Biochemist: The target is the glycolipid transfer protein domain-containing protein from Diacronema lutheri.

Target sequence: MTGFDVNVCAAKWKELKVGEHGDIAVEEFLDACDSIISILDAMGSGLGMVKSDMTGNVGHIRRNAAKFGPGVTLQAMVKKDIEDKVEGKDGSTALSLLWLKRALHFLDQLIVHLLKNAGMEVADAGRAAYADTLTHHHNFAVRQIFKVAITAVPYRKDFMAKIAGSEEQAMPALAGISPSFSNAVLAIHFFLLAAAVEK

Starting minibinder: SEEELEELKEELEENEKDLKKIKEYREELLERKESSDSEGSLTEWELLLIDFIPVVLEIMKKMIEEQKKAIEELQ

Modelled complex:
């Protein structure tokens, strides 16, 4: 049994408030991240390193947030890192959020491809998503690692059964996640661009 | 067909080349991990790659084995 609950995930991302200037409360964001990261349990061991990387970055941000008061935003923490000139250091909120957002963008596009292309296999959706998101940030060796790893994901039918019991149940549930999830990813992306953390 | 055989040979050659590059990359990471002089100590991502690459290599070895068998059957 996977730890992914598609309905909890949809609720978490729908309830996540994205402020007028893209402000996002860290605690709610990290809980929403936990809810979607577990989807990778349904994708097999091939994407295990993506899950591990995302979980590690969530952990960094969560640990760093403990040094702030409740209600702190991602933006406030990233701005603090920039003020302290640590935004490029491993374990900083800024760098952790950058790589987390890049991986979330990959998941966002993977889900979008599955929704828009009936019958598209998970491996093909993953290749398309990778080409538009993570490939630009990986060296040749890591790109080849992904190329091989993606061959180990399940068939679409098996994936859909794992997340919601059937294609008929999974497709509306994923559609319930996608708009809110995509919007949050985009807001974080533009914030990181404006802060010169994303390039 | 002759076109099918040539395509398989090209795919095999590419996969063997990629296998070699992935092995070399892991060795470079391991060498950096053992260096006490390196300010460029490994990132957490690079440490994850060291442990994950053996899984990828096993998948590649099976793919290459299957490709070689397919080529042999067409010859």
């Amino acid at each position: 049994m996977t730890g992914f609950d598609v309905n909890v995930c949809a609720a978490k991302w729908k309830e996540l408030k994205v402020g007028e200037h893209g402000d996002i409360a860290v605690e709610e964001f990290l809980d929403a991240c936990d809810s979607i990261i577990s989807i990778l349990d349904a994708m097999g061991s091939g994407l295990g390193m993506v899950k591990s990387d995302m979980t590690g970055n969530v952990g960094h941000i969560r640990r760093n947030a403990a040094k702030f008061g409740p209600g702190v935003t991602l933006q406030a923490m990233v701005k603090k890192d920039i003020e302290d000139k640590v935004e490029g250091k491993d374990g900083s909120t800024a760098l952790s959020l950058l790589w987390l957002k890049r991986a979330l963008h990959f998941l966002d596009q993977l889900i979008v491809h599955l929704l828009k292309n009936a019958g598209m296999e998970v491996a093909d959706a993953g290749r398309a998503a990778y080409a538009d998101t993570l490939t630009h940030h990986h060296n040749f060796a890591v790109r080849q690692i992904f190329k091989v790893a993606i061959t180990a994901v399940p068939y679409r039918k098996d994936f859909m059964a794992k997340i919601a019991g059937s294609e008929e149940q999974a497709m509306p549930a994923l559609a319930g996640i996608s708009p809110s999830f995509s919007n949050a990813v985009l807001a974080i992306h533009f914030f990181l661009l404006a802060a010169a953390v994303e390039k | 067909s002759e076109e099918e055989l040539e395509e398989l040979k090209e795919e095999l050659e590419e996969n063997e080349k990629d296998l070699k590059k992935i092995k070399e990359y892991r060795e470079e990471l391991l060498e950096r991990k053992e260096s006490s002089d390196s300010e460029g100590s490994l990132t957490e991502w690079e440490l994850l790659l060291i442990d994950f690459i053996p899984v990828v290599l096993e998948i590649m070895k099976k793919m290459i084995e299957e490709q070689k068998k397919a080529i042999e059957e067409l010859q």

All structures and binding effects discussed here are predicted, not measured.

What happens with Ile22Tyr/Leu48Tyr? Binder Ile22 rests against target Gln144 and Ile145, and binder Leu48 against target Ser52 and Asp53.

Structural biologist: Computed binding goes down sharply. The binder cannot be placed reliably, so its new contacts are unknown. One or both tyrosines may be too bulky.

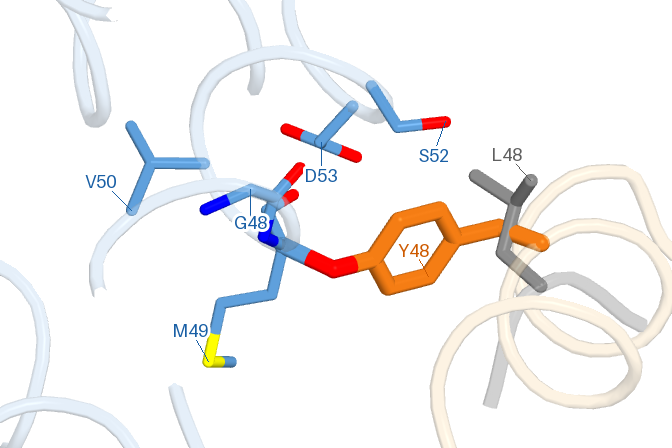
Leu48Tyr is shown near target Met49, Ser52 and Asp53, with the old side chain gray, the new one orange and target residues blue. These views use one predicted model apiece and draw its polar contacts as dashes; only those that persist from model to model count as bonds in the text.

Biochemist: And Lys21Glu/Ile22Tyr? Lys21, on the binder's first helix, touches target Phe140.

Structural biologist: This variant scores below the parent sequence, again with an uncertain placement. Suspicion falls on the shared Tyr22, though neither variant isolates it.

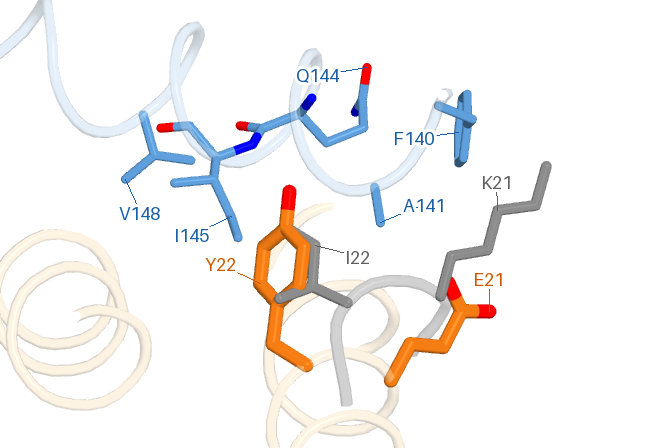
Lys21Glu/Ile22Tyr is shown with target Phe140, Gln144 and Ile145.

Biochemist: What about Tyr25Phe/Val56Thr? Binder Tyr25 meets target Ala141 and Val142, while Val56, on the binder's second helix, meets target Ile145 and Val148.

Structural biologist: The modelled interface deteriorates. Phe25 loses Val142, and although Thr56 keeps valine's partners, binder Ile22 and Phe52 lose Ile145. A polar threonine may suit this hydrophobic patch poorly.

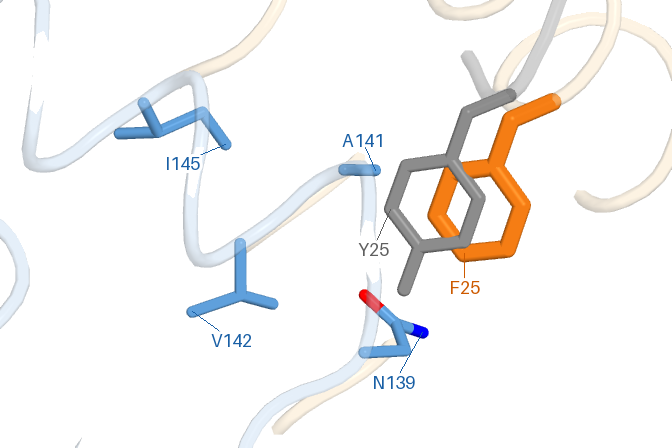
Tyr25Phe is shown with target Ala141, Val142 and Ile145.

Biochemist: How does Val56Ile do alone, at that same patch?

Structural biologist: Computed binding goes up, and this becomes the parent sequence. Ile56 keeps target Ile145 and Val148 and also reaches Ala149, so its extra carbon probably fills some spare room.

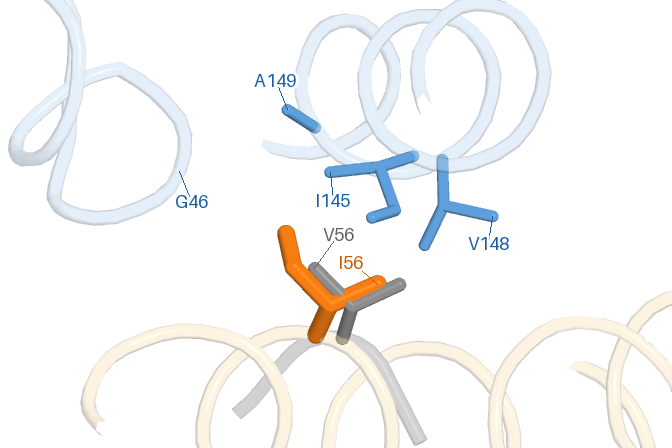
Val56Ile is shown with target Ile145, Val148 and Ala149.

Biochemist: What does Asp18Glu/Ile53Thr do? Binder Asp18 forms a salt bridge with target Lys147, and binder Ile53 lies against target Ile145.

Structural biologist: It scores far below the parent sequence. Glu18 touches target Gln144 but lacks the salt bridge, while Thr53 still meets Ile145. The longer acid may misplace its charge, and threonine may bury a hydroxyl against a nonpolar side chain.

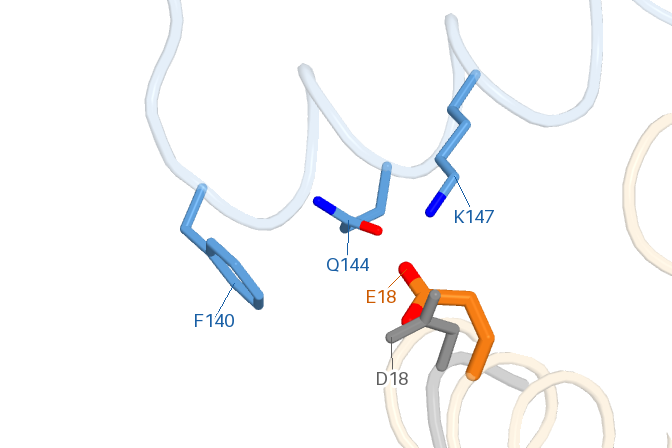
Asp18Glu is shown with target Gln144 and Lys147.

Biochemist: And Glu44Ile/Phe52Tyr? Binder Glu44 hydrogen-bonds to target His60, and binder Phe52 covers target Gly46, Gly48 and Met49.

Structural biologist: Computed binding drops steeply. Ile44 touches His60 but cannot hydrogen-bond through its side chain. Tyr52 keeps Met49 and hydrogen-bonds to the target backbone at Ser45 and Gly46. Those new bonds may not repay the lost one, or the cost of stripping water from the hydroxyl.

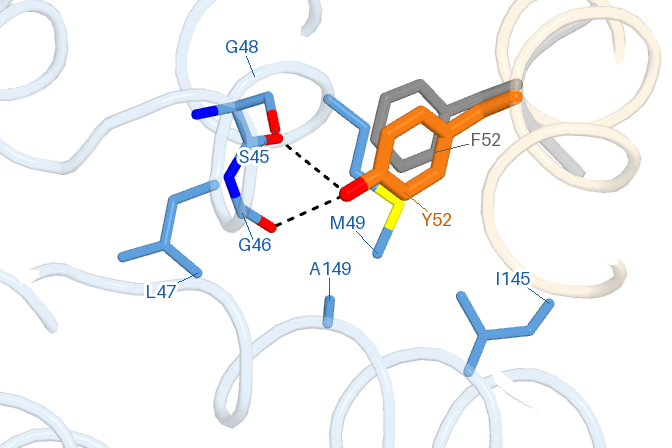
Phe52Tyr is shown with target Ser45, Gly46 and Met49.

Biochemist: How about Tyr25Phe/Glu44Asp? In the parent sequence, Tyr25 touches target Ala141, Val142 and Ile145, and Glu44 has its bond to target His60.

Structural biologist: The modelled interface gets worse. Phe25 loses Ile145. Asp44 keeps the His60 bond and adds a backbone hydrogen bond with target Asp90, but brings the two negative charges close. Either reduced packing or repulsion could be responsible.

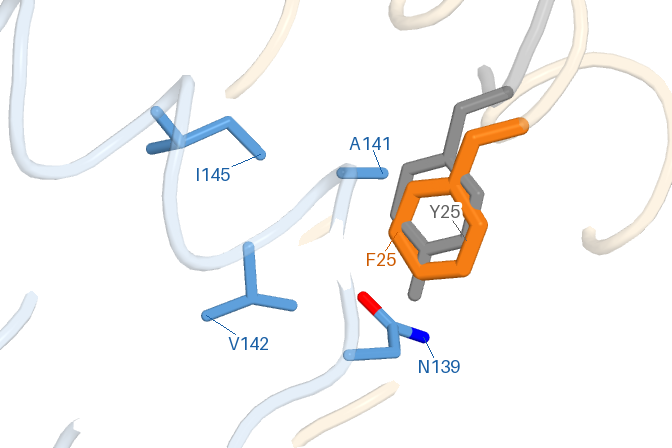
Tyr25Phe is shown beside target Asn139, Ala141, Val142 and Ile145.

Biochemist: What comes of Phe52Leu/Val55His? Binder Phe52 lies over target Gly46, Gly48 and Met49, whereas binder Val55 only grazes target Ser45.

Structural biologist: Computed binding goes down a long way. Leu52 retains only Met49, and His55 finds no lasting partner. Glycines leave the backbone exposed, and a flat ring plausibly covers it better than leucine does, though the histidine may share the blame.

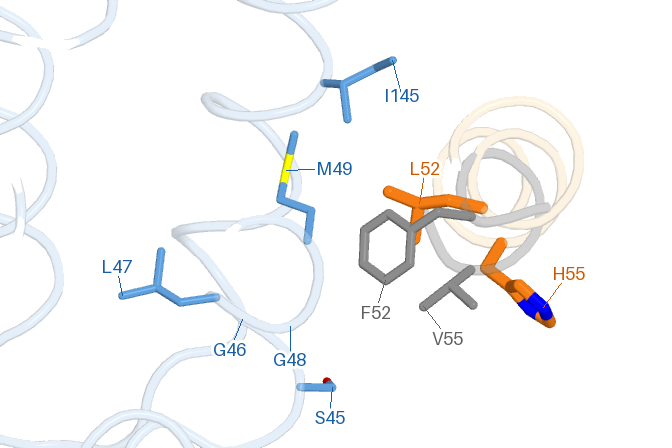
Phe52Leu/Val55His is shown with target Ser45, Gly46, Gly48 and Met49.

Biochemist: And Ile59Thr, where the binder's isoleucine leans on target Val148?

Structural biologist: That scores below the parent sequence. Thr59 still touches Val148, but a smaller, more polar side chain probably gains less from covering it.

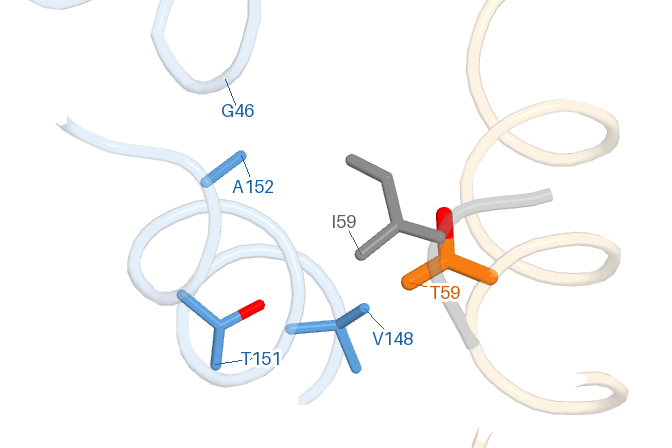
Ile59Thr is shown with target Val148, Thr151 and Ala152.

Biochemist: What about Leu42Pro/Met63Glu? Leu42, in the binder's loop, has no stable target contact, and binder Met63 touches target Thr151.

Structural biologist: The modelled interface deteriorates. Neither new residue holds a contact with the target. Losing the methionine's packing may matter, or proline may constrain the loop unfavorably.

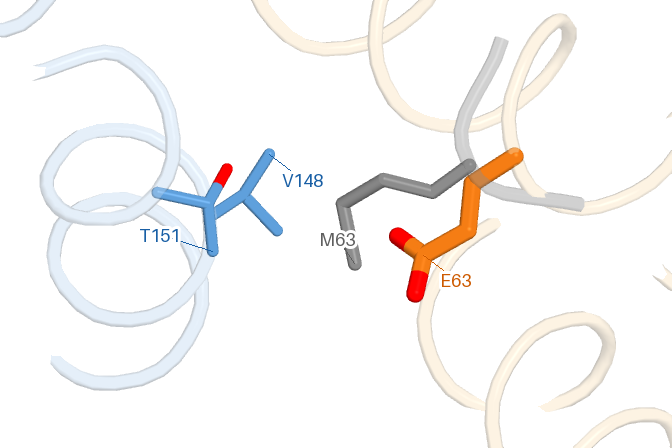
Met63Glu is shown with target Val148 and Thr151.

Biochemist: How does Trp45Phe/Met60Leu fare? Binder Trp45 sits against target Met49 and Asp53, and binder Met60 against target Val148.

Structural biologist: Computed binding goes up markedly, and both substitutions enter the parent sequence. Phe45 touches target Asp53 and Val142, while Leu60 stays on Val148. The smaller ring may fit more easily, and leucine has less flexibility to lose than methionine, but their contributions cannot be separated.

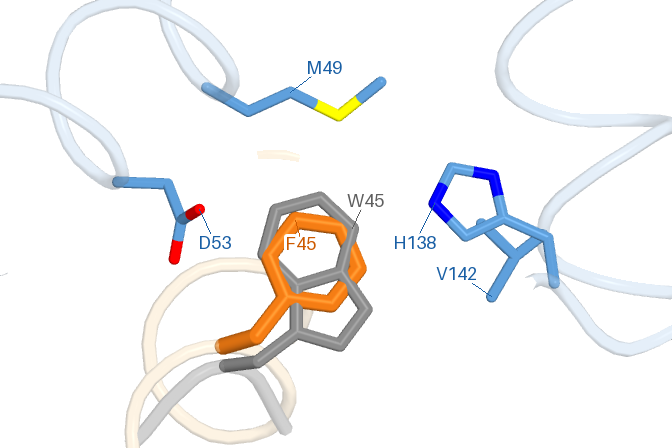
Trp45Phe is shown with target Met49, Asp53 and Val142.

Biochemist: And Ile22Leu? The binder's isoleucine contacts target Gln144 and Ile145.

Structural biologist: The variant scores below the parent sequence. Leu22 keeps only Ile145, and nearby binder Tyr25 loses target Val142 and Ile145. Leucine and isoleucine are the same size, so shape seems to matter here, which also fits the Tyr22 variants.

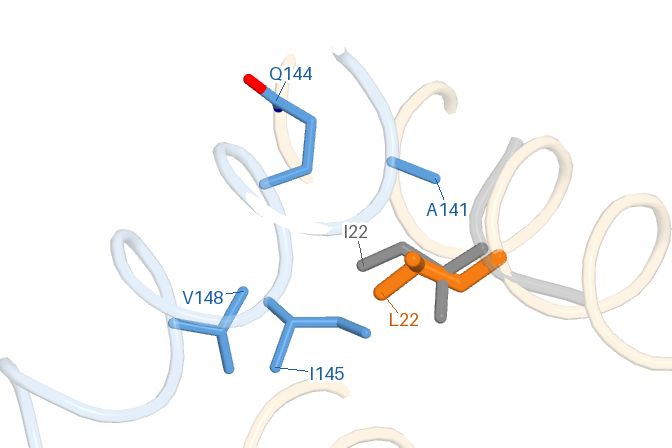
Ile22Leu is shown with target Gln144 and Ile145.

Biochemist: What happens with Lys21Phe/Ile56Val? Binder Lys21 touches target Phe140, and binder Ile56 spans target Ile145, Val148 and Ala149.

Structural biologist: The modelled interface improves, making this the parent sequence. Phe21 covers target Phe140 and Ala141. Val56 gives up Ala149, but binder Phe52 now reaches it, along with Ile145. Since valine scores below isoleucine in the earlier comparison, the new ring's hydrophobic packing is a plausible explanation, although no variant isolates it.

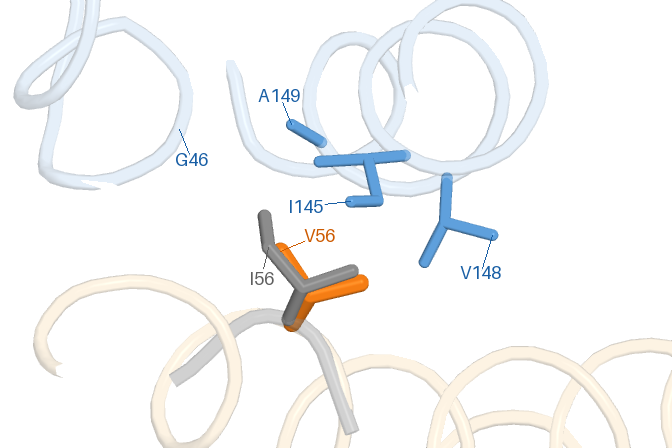
Ile56Val is shown with target Ile145, Val148 and Ala149.

Biochemist: What about Phe21Asp/Val56Ser? That replaces the ring on target Phe140 and Ala141, and the valine on target Ile145 and Val148.

Structural biologist: Computed binding goes down. Asp21 hydrogen-bonds to target Gln144 instead, and Ser56 only brushes valine's partners. Binder Phe45, Leu48 and Leu49 also lose target Met49. The new bond apparently cannot replace so much hydrophobic contact.

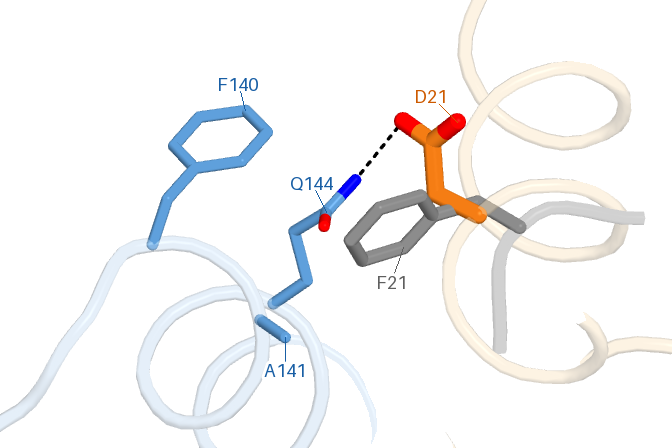
Phe21Asp is shown with target Phe140, Ala141 and Gln144.

Biochemist: And Glu44Asp alone? Binder Glu44 rests against target His60 and hydrogen-bonds to it.

Structural biologist: Computed binding is essentially unchanged, and the parent sequence stays. Asp44 keeps the His60 bond, and its backbone hydrogen bond with target Asp90 may offset their charge repulsion. This hints that Tyr25Phe is the costly part of Tyr25Phe/Glu44Asp, though the backgrounds differ.

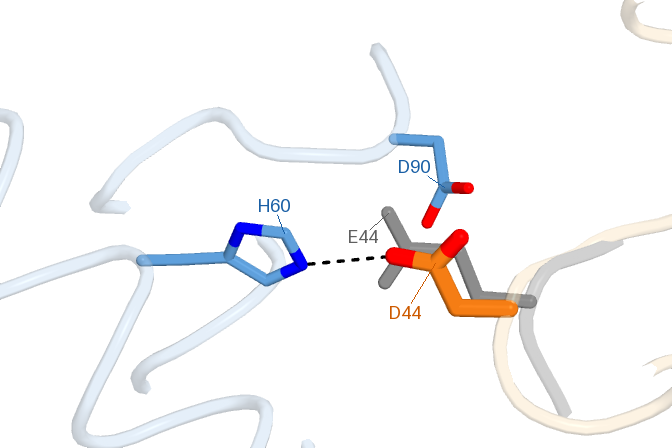
Glu44Asp is shown with target His60 and Asp90.

Biochemist: Which design is best overall?

Structural biologist: The one carrying Lys21Phe/Trp45Phe/Met60Leu, with position 56 back at valine. It scores far above the start, and its interface is predicted with confidence.

Final sequence: SEEELEELKEELEENEKDLKFIKEYREELLERKESSDSEGSLTEFELLLIDFIPVVLEILKKMIEEQKKAIEELQ

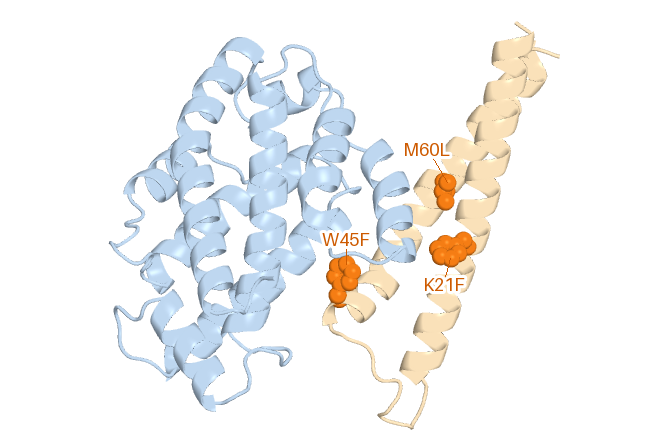
The final complex is shown with the target pale blue, the binder pale orange and side chains that differ from the start as orange spheres.

Biochemist: So what does this target want from a binder?

Structural biologist: The predictions favor a closely fitted hydrophobic face. Aliphatic side chains at binder positions 22, 53, 56, 59 and 60 cover target Ile145 and Val148, with isoleucine preferred at 22 and either valine or isoleucine fitting at 56. Binder Phe45, Leu48, Leu49 and Phe52 gather around target Met49, while the binder's Phe21 and Tyr25 rings cover the patch at target Phe140 and Ala141. Among polar contacts, the predictions favor binder Asp18 paired with target Lys147, which binder Glu14 also engages, and either acid at binder position 44 for target His60.

They disfavor small polar residues on the hydrophobic face. Variants with tyrosine at 22 or 48, a longer acid at 18, or a replacement for Tyr25, Phe52 or Met63 also lower computed binding, though those cautions rest on paired substitutions.